# Nanobody substitutions at the interface with a DUF427 domain-containing protein

Target, a DUF427 domain-containing protein: MTSSGHRITIGPADGPVRVERDGEPVAESSRALALHETGCPVRLYLPPEDVRTDLLEPSATRTYCPFKGTASYWSLPGRPDAVWAYLDPKPEVAAIKGHFCFYGPDGT

Starting nanobody (VHH), numbered sequentially along the chain: QVQLVETGGGLVQPGGSLRLSCTASGYTSDNHADNWVRQAPGKGLEWLSGIFISDGTTYYVDSVKGRFTISRDNAKNTLYLQMNSLQPDDTAVYFCARSAPPGDIFEMQYWGQGTQVTVSS

Modelled complex:
Amino acid sequence: MTSSGHRITIGPADGPVRVERDGEPVAESSRALALHETGCPVRLYLPPEDVRTDLLEPSATRTYCPFKGTASYWSLPGRPDAVWAYLDPKPEVAAIKGHFCFYGPDGT
Amino acid sequence: QVQLVETGGGLVQPGGSLRLSCTASGYTSDNHADNWVRQAPGKGLEWLSGIFISDGTTYYVDSVKGRFTISRDNAKNTLYLQMNSLQPDDTAVYFCARSAPPGDIFEMQYWGQGTQVTVSS
């Protein structure tokens, strides 16, 4: 549920999504979801099946979003906390449950 | 790293008012928003209000609109919550929280220790 000028919409990404870091493929998906949120860049959420999870190192970092829930974080080599996911999202954004979002200049 | 410290909690009668403060210290090169979140006894976290550090845009959950006012003093790096018309169900620990990259403006990474607000008849 949005409040006071805040909106989230989720839909399919415009096409296939590839994530590469330092020349290494990390993820490729034709099923990514595009999350549009007030004041934020568009964020792509990739299903875990399409991500090289062997490259992800769990982090103790957590954030809380009042609209999406608690995010868990992972690191990529040389890129601390560069990946997050909502493992138990709020009902309004249930579609992104367990999907990975990638931070970084080449994936922003 | 960022340290957040809340002050101003206490015991208040129903219908009363309190003003909470949250002072941020430590180094950050980039920040998004400051927020107030509360946790009543035995309950989960409930987001109340947020303010963008860059432009001062404010947001509120509907249940506190008109009673609570968020503000910031940028020069003092201090966040405030003015709480009016307090009722017993406002009893909670109140936390300030700040979002910063890599998450977006609503991914809160830094948290204070919390300050207790008790509204008792």
């Amino acid at each position: 549920m949005t409040s006071s000028g805040h909106r989230i919409t989720i839909g399919p990404a415009d096409g296939p999504v590839r994530v590469e870091r330092d020349g290494e493929p990390v993820a490729e998906s034709s099923r990514a979801l595009a999350l549009h949120e007030t004041g934020c860049p568009v964020r792509l959420y990739l299903p875990p099946e399409d991500v090289r999870t062997d490259l992800l190192e769990p982090s103790a970092t957590r954030t809380y979003c009042p609209f999406k829930g608690t995010a868990s974080y992972w690191s990529l080599p040389g890129r601390p906390d560069a990946v997050w996911a909502y493992l138990d999202p709020k009902p309004e954004v249930a579609a992104i449950k367990g999907h990975f979002c990638f931070y970084g200049p080449d994936g922003t | 790293q960022v340290q957040l410290v809340e002050t101003g909690g206490g015991l208040v009668q129903p219908g009363g008012s309190l003003r909470l403060s949250c002072t941020a210290s430590g180094y950050t090169s980039d920040n998004h928003a400051d927020n107030w979140v509360r946790q009543a006894p035995g309950k989960g976290l409930e987001w109340l209000s947020g303010i963008f550090i860059s432009d001062g845009t404010t947001y509120y959950v509907d249940s506190v609109k008109g009673r609570f006012t968020i503000s910031r003093d940028n020069a003092k790096n201090t966040l405030y919550l003015q709480m009016n018309s307090l009722q017993p169900d406002d009893t909670a620990v109140y936390f300030c929280a700040r979002s910063a990259p890599p998450g977006d403006i609503f991914e809160m990474q830094y948290w204070g220790q919390g300050t207790q607000v008790t509204v008792s008849s």

All structures here were modeled, and every effect on binding is a prediction drawn from them, not a measurement.

## CDR3 and the target surface around C40 and R43

The CDR3 substitution D104→K gave a poorer predicted binder than the starting design, which remained the reference. Binder D104 had rested against target C40 and R43, forming a salt bridge with the arginine. The mutant could not be placed reliably on the target, so its contacts were unknown. Lysine presumably replaced an attraction to R43 with repulsion between positive charges.

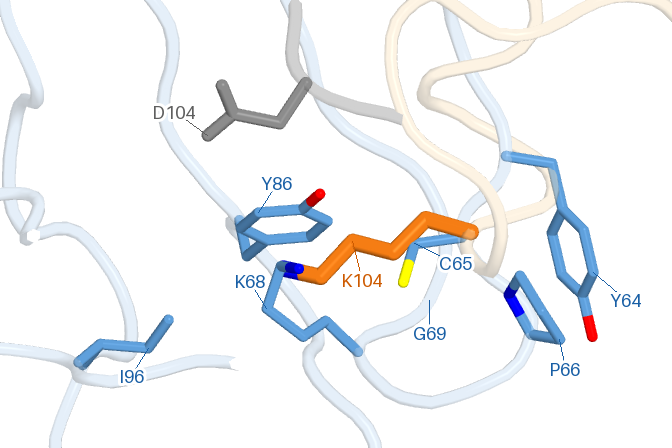
D104→K is overlaid on the reference pose near target Y64, K68 and Y86, with the old side chain in gray, the new one in orange and target residues in blue. Throughout, dashed lines are the polar contacts of just the one model drawn; the text follows the consensus of the predictions, so the two can differ.

With Y59→R/G103→R/F106→M, predicted affinity fell sharply. In the reference, binder Y59 in CDR2 had grazed target S4, G5 and T38, while binder G103 had lain at the edge of target Y73 and W84. Binder F106 had leaned on the rings of target H6 and F67. No dependable complex emerged for the mutant. Losing the aromatic ring or adding long, cationic side chains could each have been costly, but their effects were not separated.

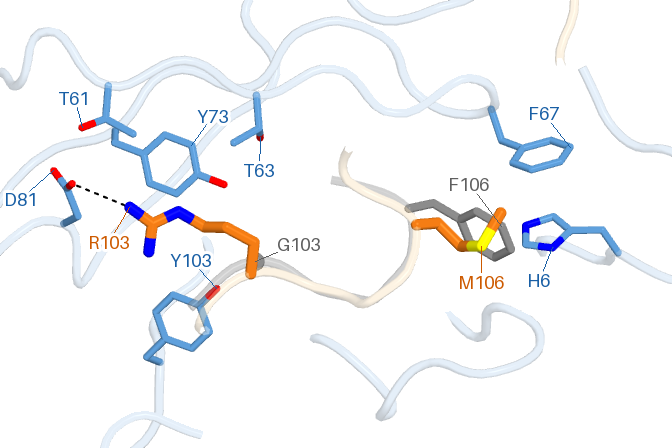
F106→M and G103→R are shown with target H6, F67, Y73 and D81.

The P102→S/F106→Y/E107→A mutant ranked far better and became the reference. Binder Y106 retained the contacts with target H6 and F67, reached E37 and C40, and hydrogen-bonded to the T38 backbone. Tyrosine offers the same ring as phenylalanine plus a hydroxyl, which plausibly suited a site combining aromatic neighbors with an accessible backbone. Binder S102 gave up the proline's contact with target Y73, stayed against target Y103 and formed a hydrogen bond to the D81 backbone.

Binder A107 kept only the contact with target T63. It lost the glutamate's salt bridge to K68 and hydrogen bond to Y86, but also removed a negative charge close to target E37. Elsewhere, binder Y59 met target G39 and binder V61 met target S4, while binder I105 left target G39 and C40. The gain belonged to the combination and did not show that each substitution helped.

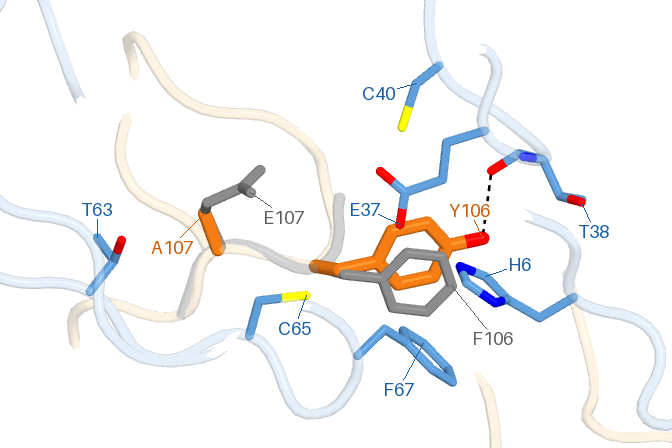
F106→Y and E107→A are shown with target H6, E37, T38, T63 and F67.

Y59→F/D104→S/Y106→F produced a much poorer predicted binder. Binder S104 lacked the salt bridge to target R43 and only skimmed C40. Binder F106 still sat among target H6, E37, C40, C65 and F67, but had no hydroxyl to bond with the T38 backbone. In CDR2, F59 lay against target T38 and G39, and binder F52 also reached G39. Since the aromatic packing survived, the missing polar interactions were the likelier cause, although neither was tested separately here.

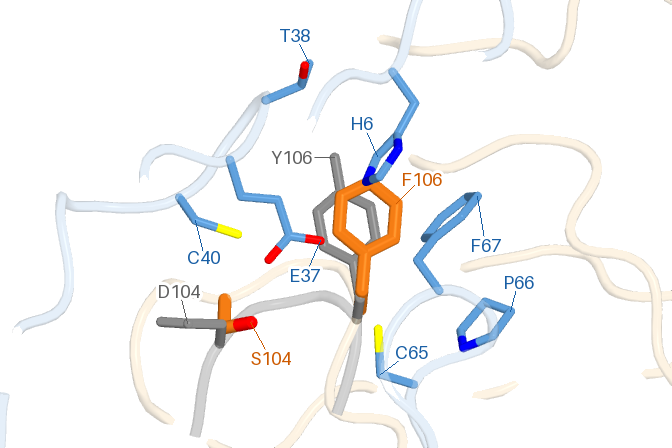
Y106→F and D104→S appear beside target H6, E37, T38, C40 and F67.

Predicted affinity dropped steeply for Y59→F/S102→D/Y106→I. The model offered no trustworthy binding arrangement, leaving only the old contacts as a guide. Isoleucine could supply neither the ring that binder Y106 had set against target H6 and F67 nor its bond to T38. Aspartate at binder position 102 may also have been repelled by target D81, whose backbone the serine had engaged.

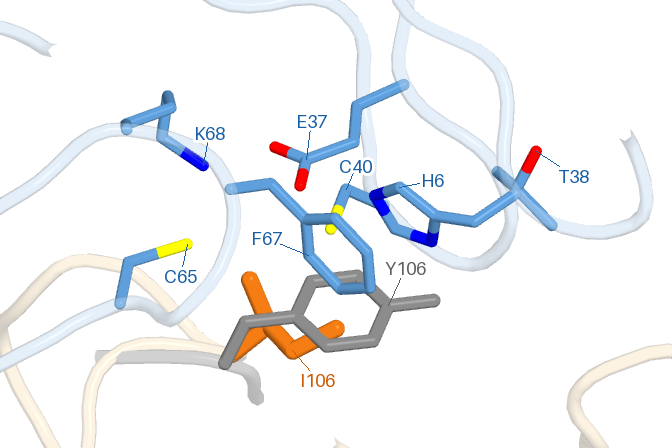
Y106→I is shown among target H6, E37, T38, C40 and F67.

## The CDR2 edge and the site around binder Y106

The single substitution Y59→L raised predicted affinity, and this mutant was carried forward as the reference. Binder Y59 had rested on target G39, whereas the smaller leucine made only glancing contact there. Binder V61 also lost its contact with target S4. These contact changes did not explain the improvement.

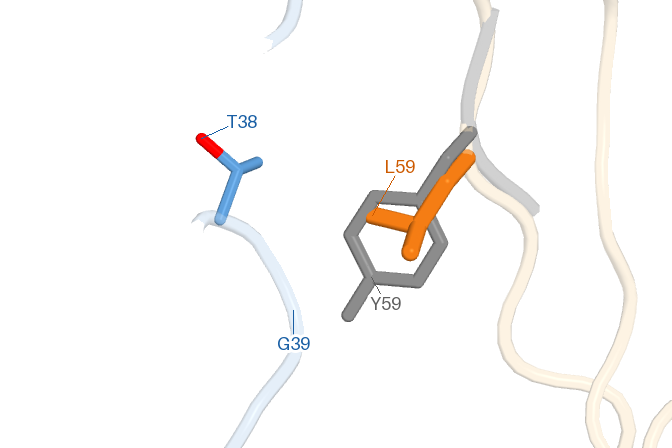
Y59→L is shown next to target T38 and G39.

The F52→P/Y106→W/M108→W mutant ranked far worse. Its position on the target was unresolved. Previously, binder F52 had just reached target G39, Y106 had occupied the site between target H6 and F67, and binder M108 had touched target P66 while its backbone paired with that of target Y64. The tryptophans may have been too bulky for these sites, and proline may have distorted CDR2, but no single cause could be assigned.

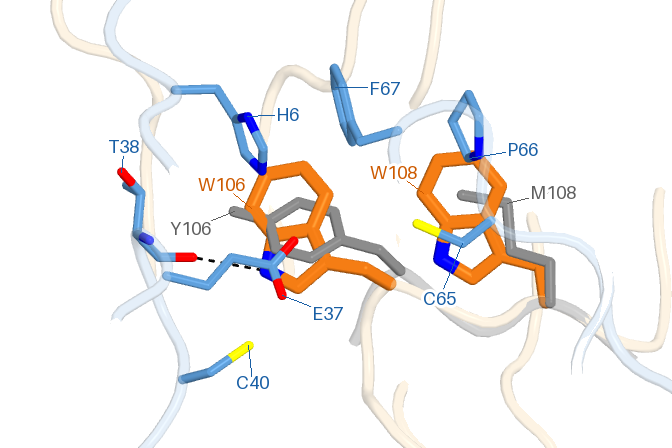
Y106→W and M108→W are drawn with target H6, C40, C65, P66 and F67.

On its own, Y106→T made the nanobody a far poorer predicted binder. Threonine formed hydrogen bonds to target E37 and K68, but lost the tyrosine's bond to the T38 backbone and its packing against H6, E37, C40, C65 and F67. Neighboring contacts shifted too: binder D104 left target C40 and engaged K68, W84 and Y86. Binder S102 and D62 lost their hydrogen bonds to the backbones of target D81 and G5, respectively. The new polar contacts did not compensate, suggesting that the large ring both filled its site and helped position the rest of the loop.

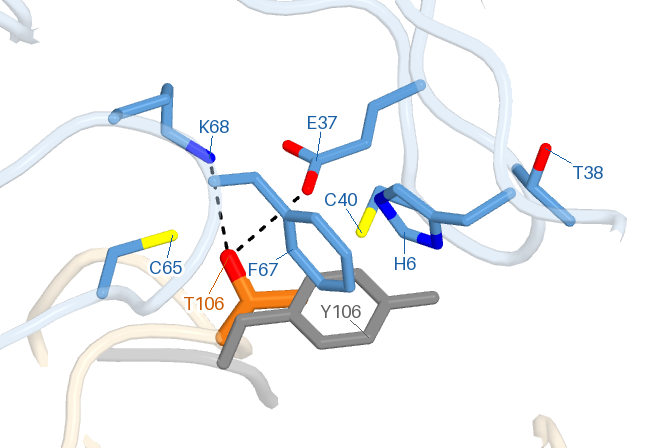
Y106→T is shown with target H6, E37, T38, F67 and K68.

## CDR3 positions flanking Y106, and CDR2 position 59

A large fall in predicted affinity followed S102→V/D104→R/A107→E. No reliable pose was obtained. Valine lacked the hydroxyl of binder S102, which had bonded to the target D81 backbone, and arginine reversed the charge facing target R43. Position 107, where alanine had touched target T63, regained its starting glutamate. The charge reversal was a plausible contributor, given the result for D104→K, though this mutant did not isolate it.

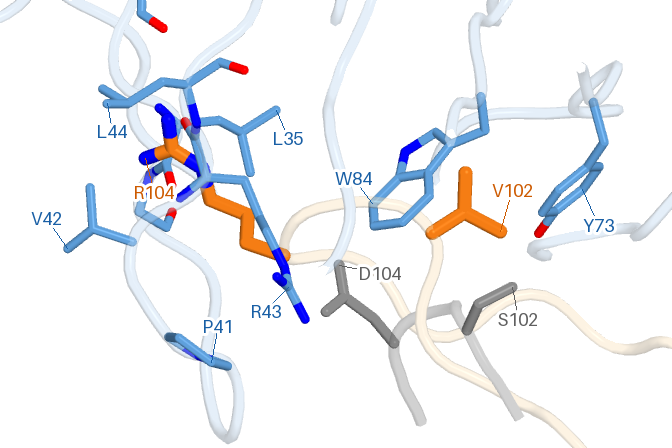
D104→R and S102→V are overlaid on the reference pose, with target H36, P41, R43, Y73 and W84 drawn.

M108→L left predicted affinity essentially unchanged, and the reference kept its methionine. Leucine preserved the main-chain hydrogen bond with target Y64 but no longer rested on P66. Binder V61 and Q109 picked up contacts with target S4 and T63, respectively. A bond between backbones does not require a particular side chain, which may be why this exchange between similarly sized hydrophobic residues was tolerated.

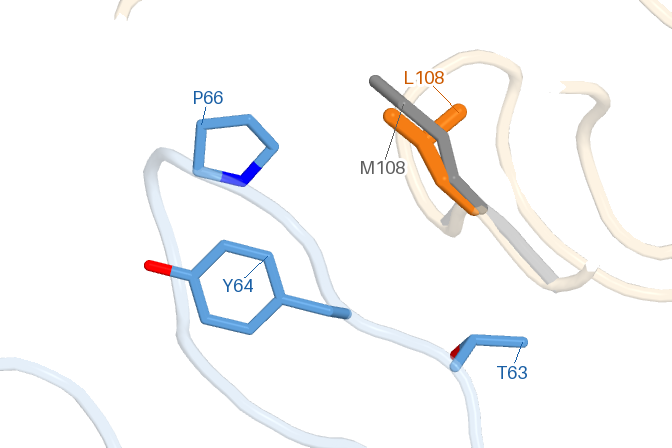
M108→L appears alongside target T63, Y64 and P66.

The S102→G mutant ranked worse than the reference. Serine had hydrogen-bonded to the target D81 backbone and lain against target Y103. Glycine did neither, and instead used its backbone to bond with target R43, while binder Q109 gained contact with target T63. The serine's interactions were apparently worth more than their replacements. Glycine's flexibility may also have made the loop more costly to order on binding.

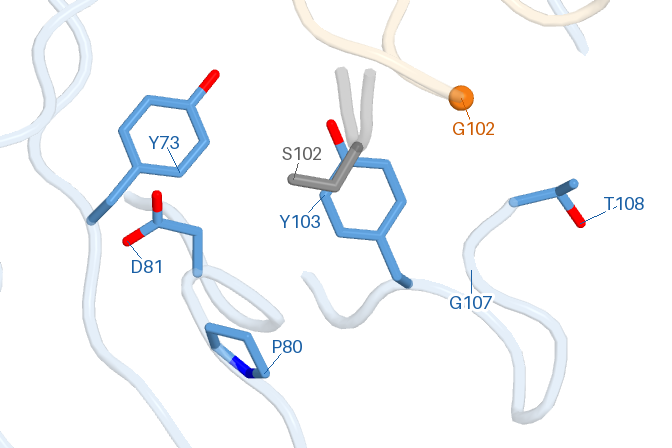
S102→G is shown near target Y73, P80, D81 and Y103.

With L59→R, the nanobody became a much poorer predicted binder. Leucine had only brushed target G39, and arginine found no stable partner on the target, although binder V61 regained its contact with target S4. Such small changes did not account for the size of the loss. One possibility was that a long, charged side chain lost some hydration at this edge without gaining an interaction in return.

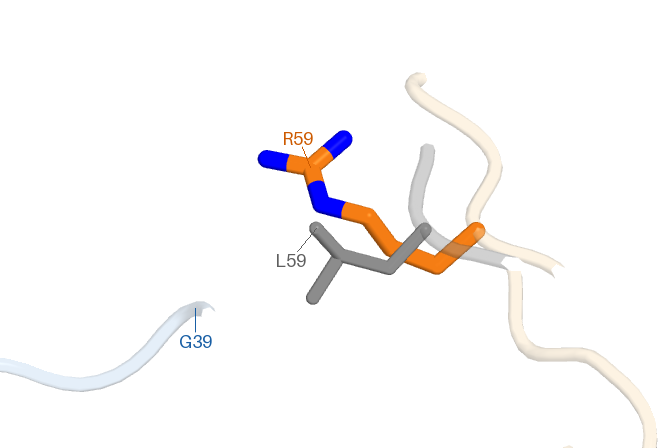
L59→R is drawn beside target G39.

Predicted affinity rose with P101→V/A107→E/M108→L, making this mutant the reference. Binder P101 had made marginal contact with target Y103, whereas V101 hydrogen-bonded to it through the binder backbone. Replacing proline frees a backbone amide and relaxes the loop's geometry, either of which could have allowed that bond. Binder E107 kept the contact with target T63 and recovered the salt bridge to K68 and the packing and hydrogen bond with Y86, despite lying near the like charge of E37.

Binder L108 maintained both the backbone pairing with target Y64 and the contact with P66. In addition, binder V61 met target S4, binder S102 settled against target D81, and binder D104 was no longer close to target E37. Because M108→L alone had been neutral, the gain more probably came from position 101, position 107 or both.

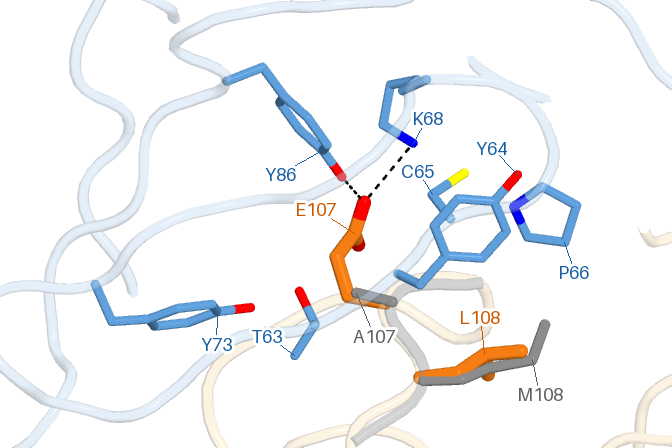
A107→E and M108→L are shown with target T63, Y64, P66, K68 and Y86.

## CDR3 contacts with target T38, R43 and Y64

Y106→Q/L108→V/Q109→Y ranked far worse. The mutant had no well-defined placement on the target. Glutamine could form hydrogen bonds, but lacked the flat ring that binder Y106 had presented to target H6 and F67. Valine, which branches close to the backbone, might have disturbed the pairing of binder position 108 with target Y64. Binder Q109 had only skirted target T61, R62 and T63, and the effect of tyrosine there could not be distinguished.

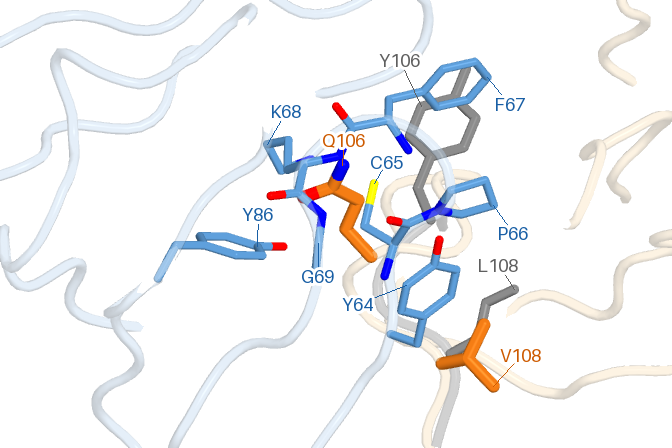
Y106→Q and L108→V are superimposed on the reference pose near target Y64, P66, F67 and K68.

The V101→A/D104→Y/Y106→A mutant was a far poorer predicted binder. Modeling did not settle on a credible complex. The substitutions removed both the carboxylate that had paired with target R43 and the phenol that had spanned target H6, T38 and F67, and either loss could have mattered. Alanine at binder position 101 could in principle have kept the backbone bond to target Y103.

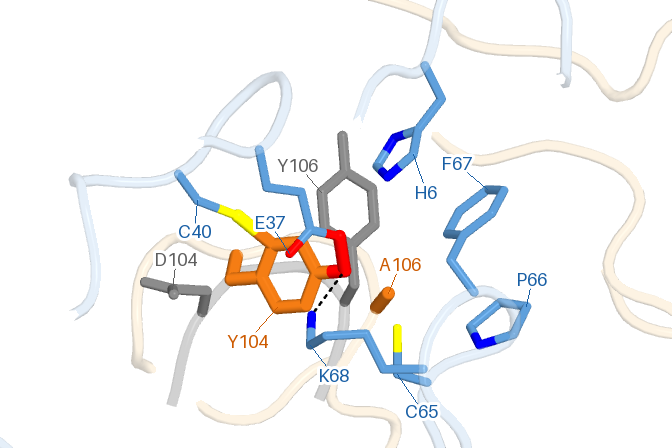
Y106→A and D104→Y appear with target H6, E37, C40, F67 and K68.

For L59→Y/V101→P/D104→T, predicted affinity fell by a wide margin. Binder T104 still touched target C40 and R43 but, being neutral, formed no salt bridge. Binder P101 lost the backbone hydrogen bond to target Y103, while binder Y59 lay more fully against target T38 and G39 than leucine had. The contacts of binder V61 with target S4 and of binder S102 with target D81 were also reduced by a loss of packing. All three substitutions may have contributed, since tyrosine had already ranked below leucine at position 59 and the other two each removed a polar interaction.

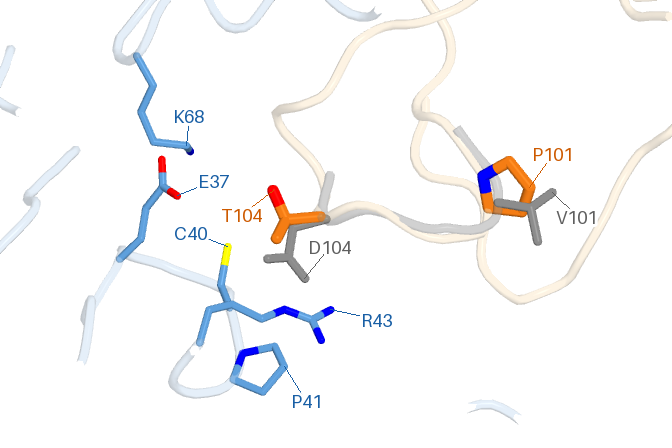
D104→T and V101→P are shown with target E37, C40, P41 and R43.

The Y106→R mutant ranked far below the reference. Its contacts could not be determined with any confidence. Although target E37 offered a potential opposite charge, the flexible arginine probably could not reproduce the tyrosine's fit against target H6, C40 and F67 together with its bond to the T38 backbone. As with threonine, the ability to form hydrogen bonds appeared insufficient at this position.

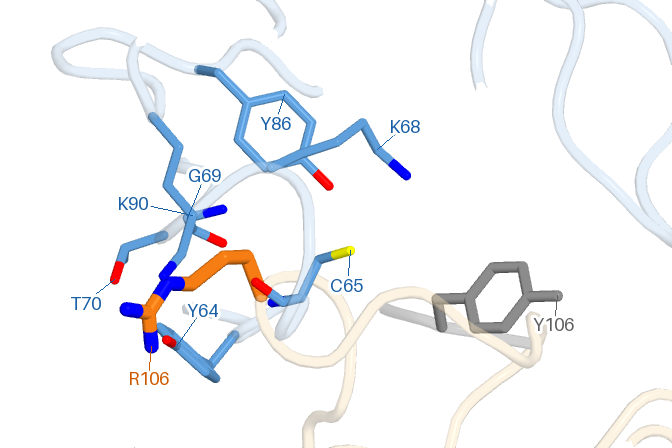
Y106→R is overlaid on the reference pose, with target Y64, C65, K68 and Y86 drawn.

## The interface as a whole

The best design carried Y59→L/P101→V/P102→S/F106→Y/M108→L, with position 107 back at its starting glutamate. It was a far better predicted binder than the starting nanobody, and its interface was modeled with confidence.

Final sequence: QVQLVETGGGLVQPGGSLRLSCTASGYTSDNHADNWVRQAPGKGLEWLSGIFISDGTTLYVDSVKGRFTISRDNAKNTLYLQMNSLQPDDTAVYFCARSAVSGDIYELQYWGQGTQVTVSS

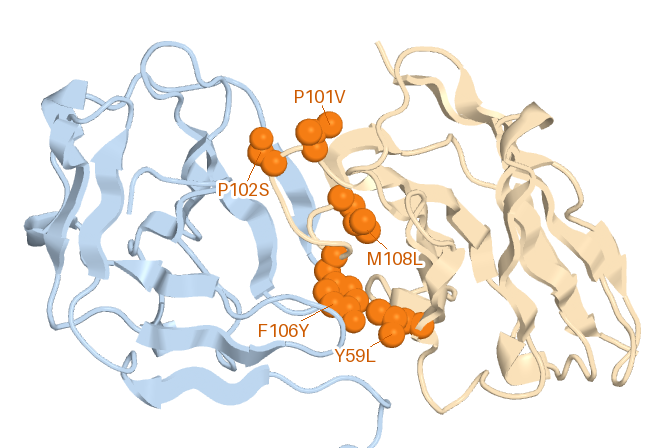
The whole final complex is shown with the target in pale blue, the binder in pale orange and the side chains that differ from the start as orange spheres.

CDR3 carried most of the modeled interface. In support, framework residues L45 and W111 lay against target Y64, and binder W47 covered target P66 and F67. Binder V61 and D62 engaged the target's S4–G5 segment, and N31 in CDR1 hydrogen-bonded to target Y103.

Above all, the predictions favored tyrosine at binder position 106, with its ring against target H6 and F67 and a hydrogen bond to the T38 backbone, and aspartate at 104, opposite target R43. They preferred serine to glycine at 102, beside target D81, and leucine to tyrosine or arginine at 59. At 108, methionine and leucine served about equally, both preserving the backbone bond to target Y64. Valine at 101 and glutamate at 107, reaching target Y103 and K68 respectively, were favored in combination, though neither was tested alone. The predictions argued against a positive charge at 59, 104 or 106, against combinations that removed the acid at 104, and against trading the ring at 106 for a small or flexible polar side chain.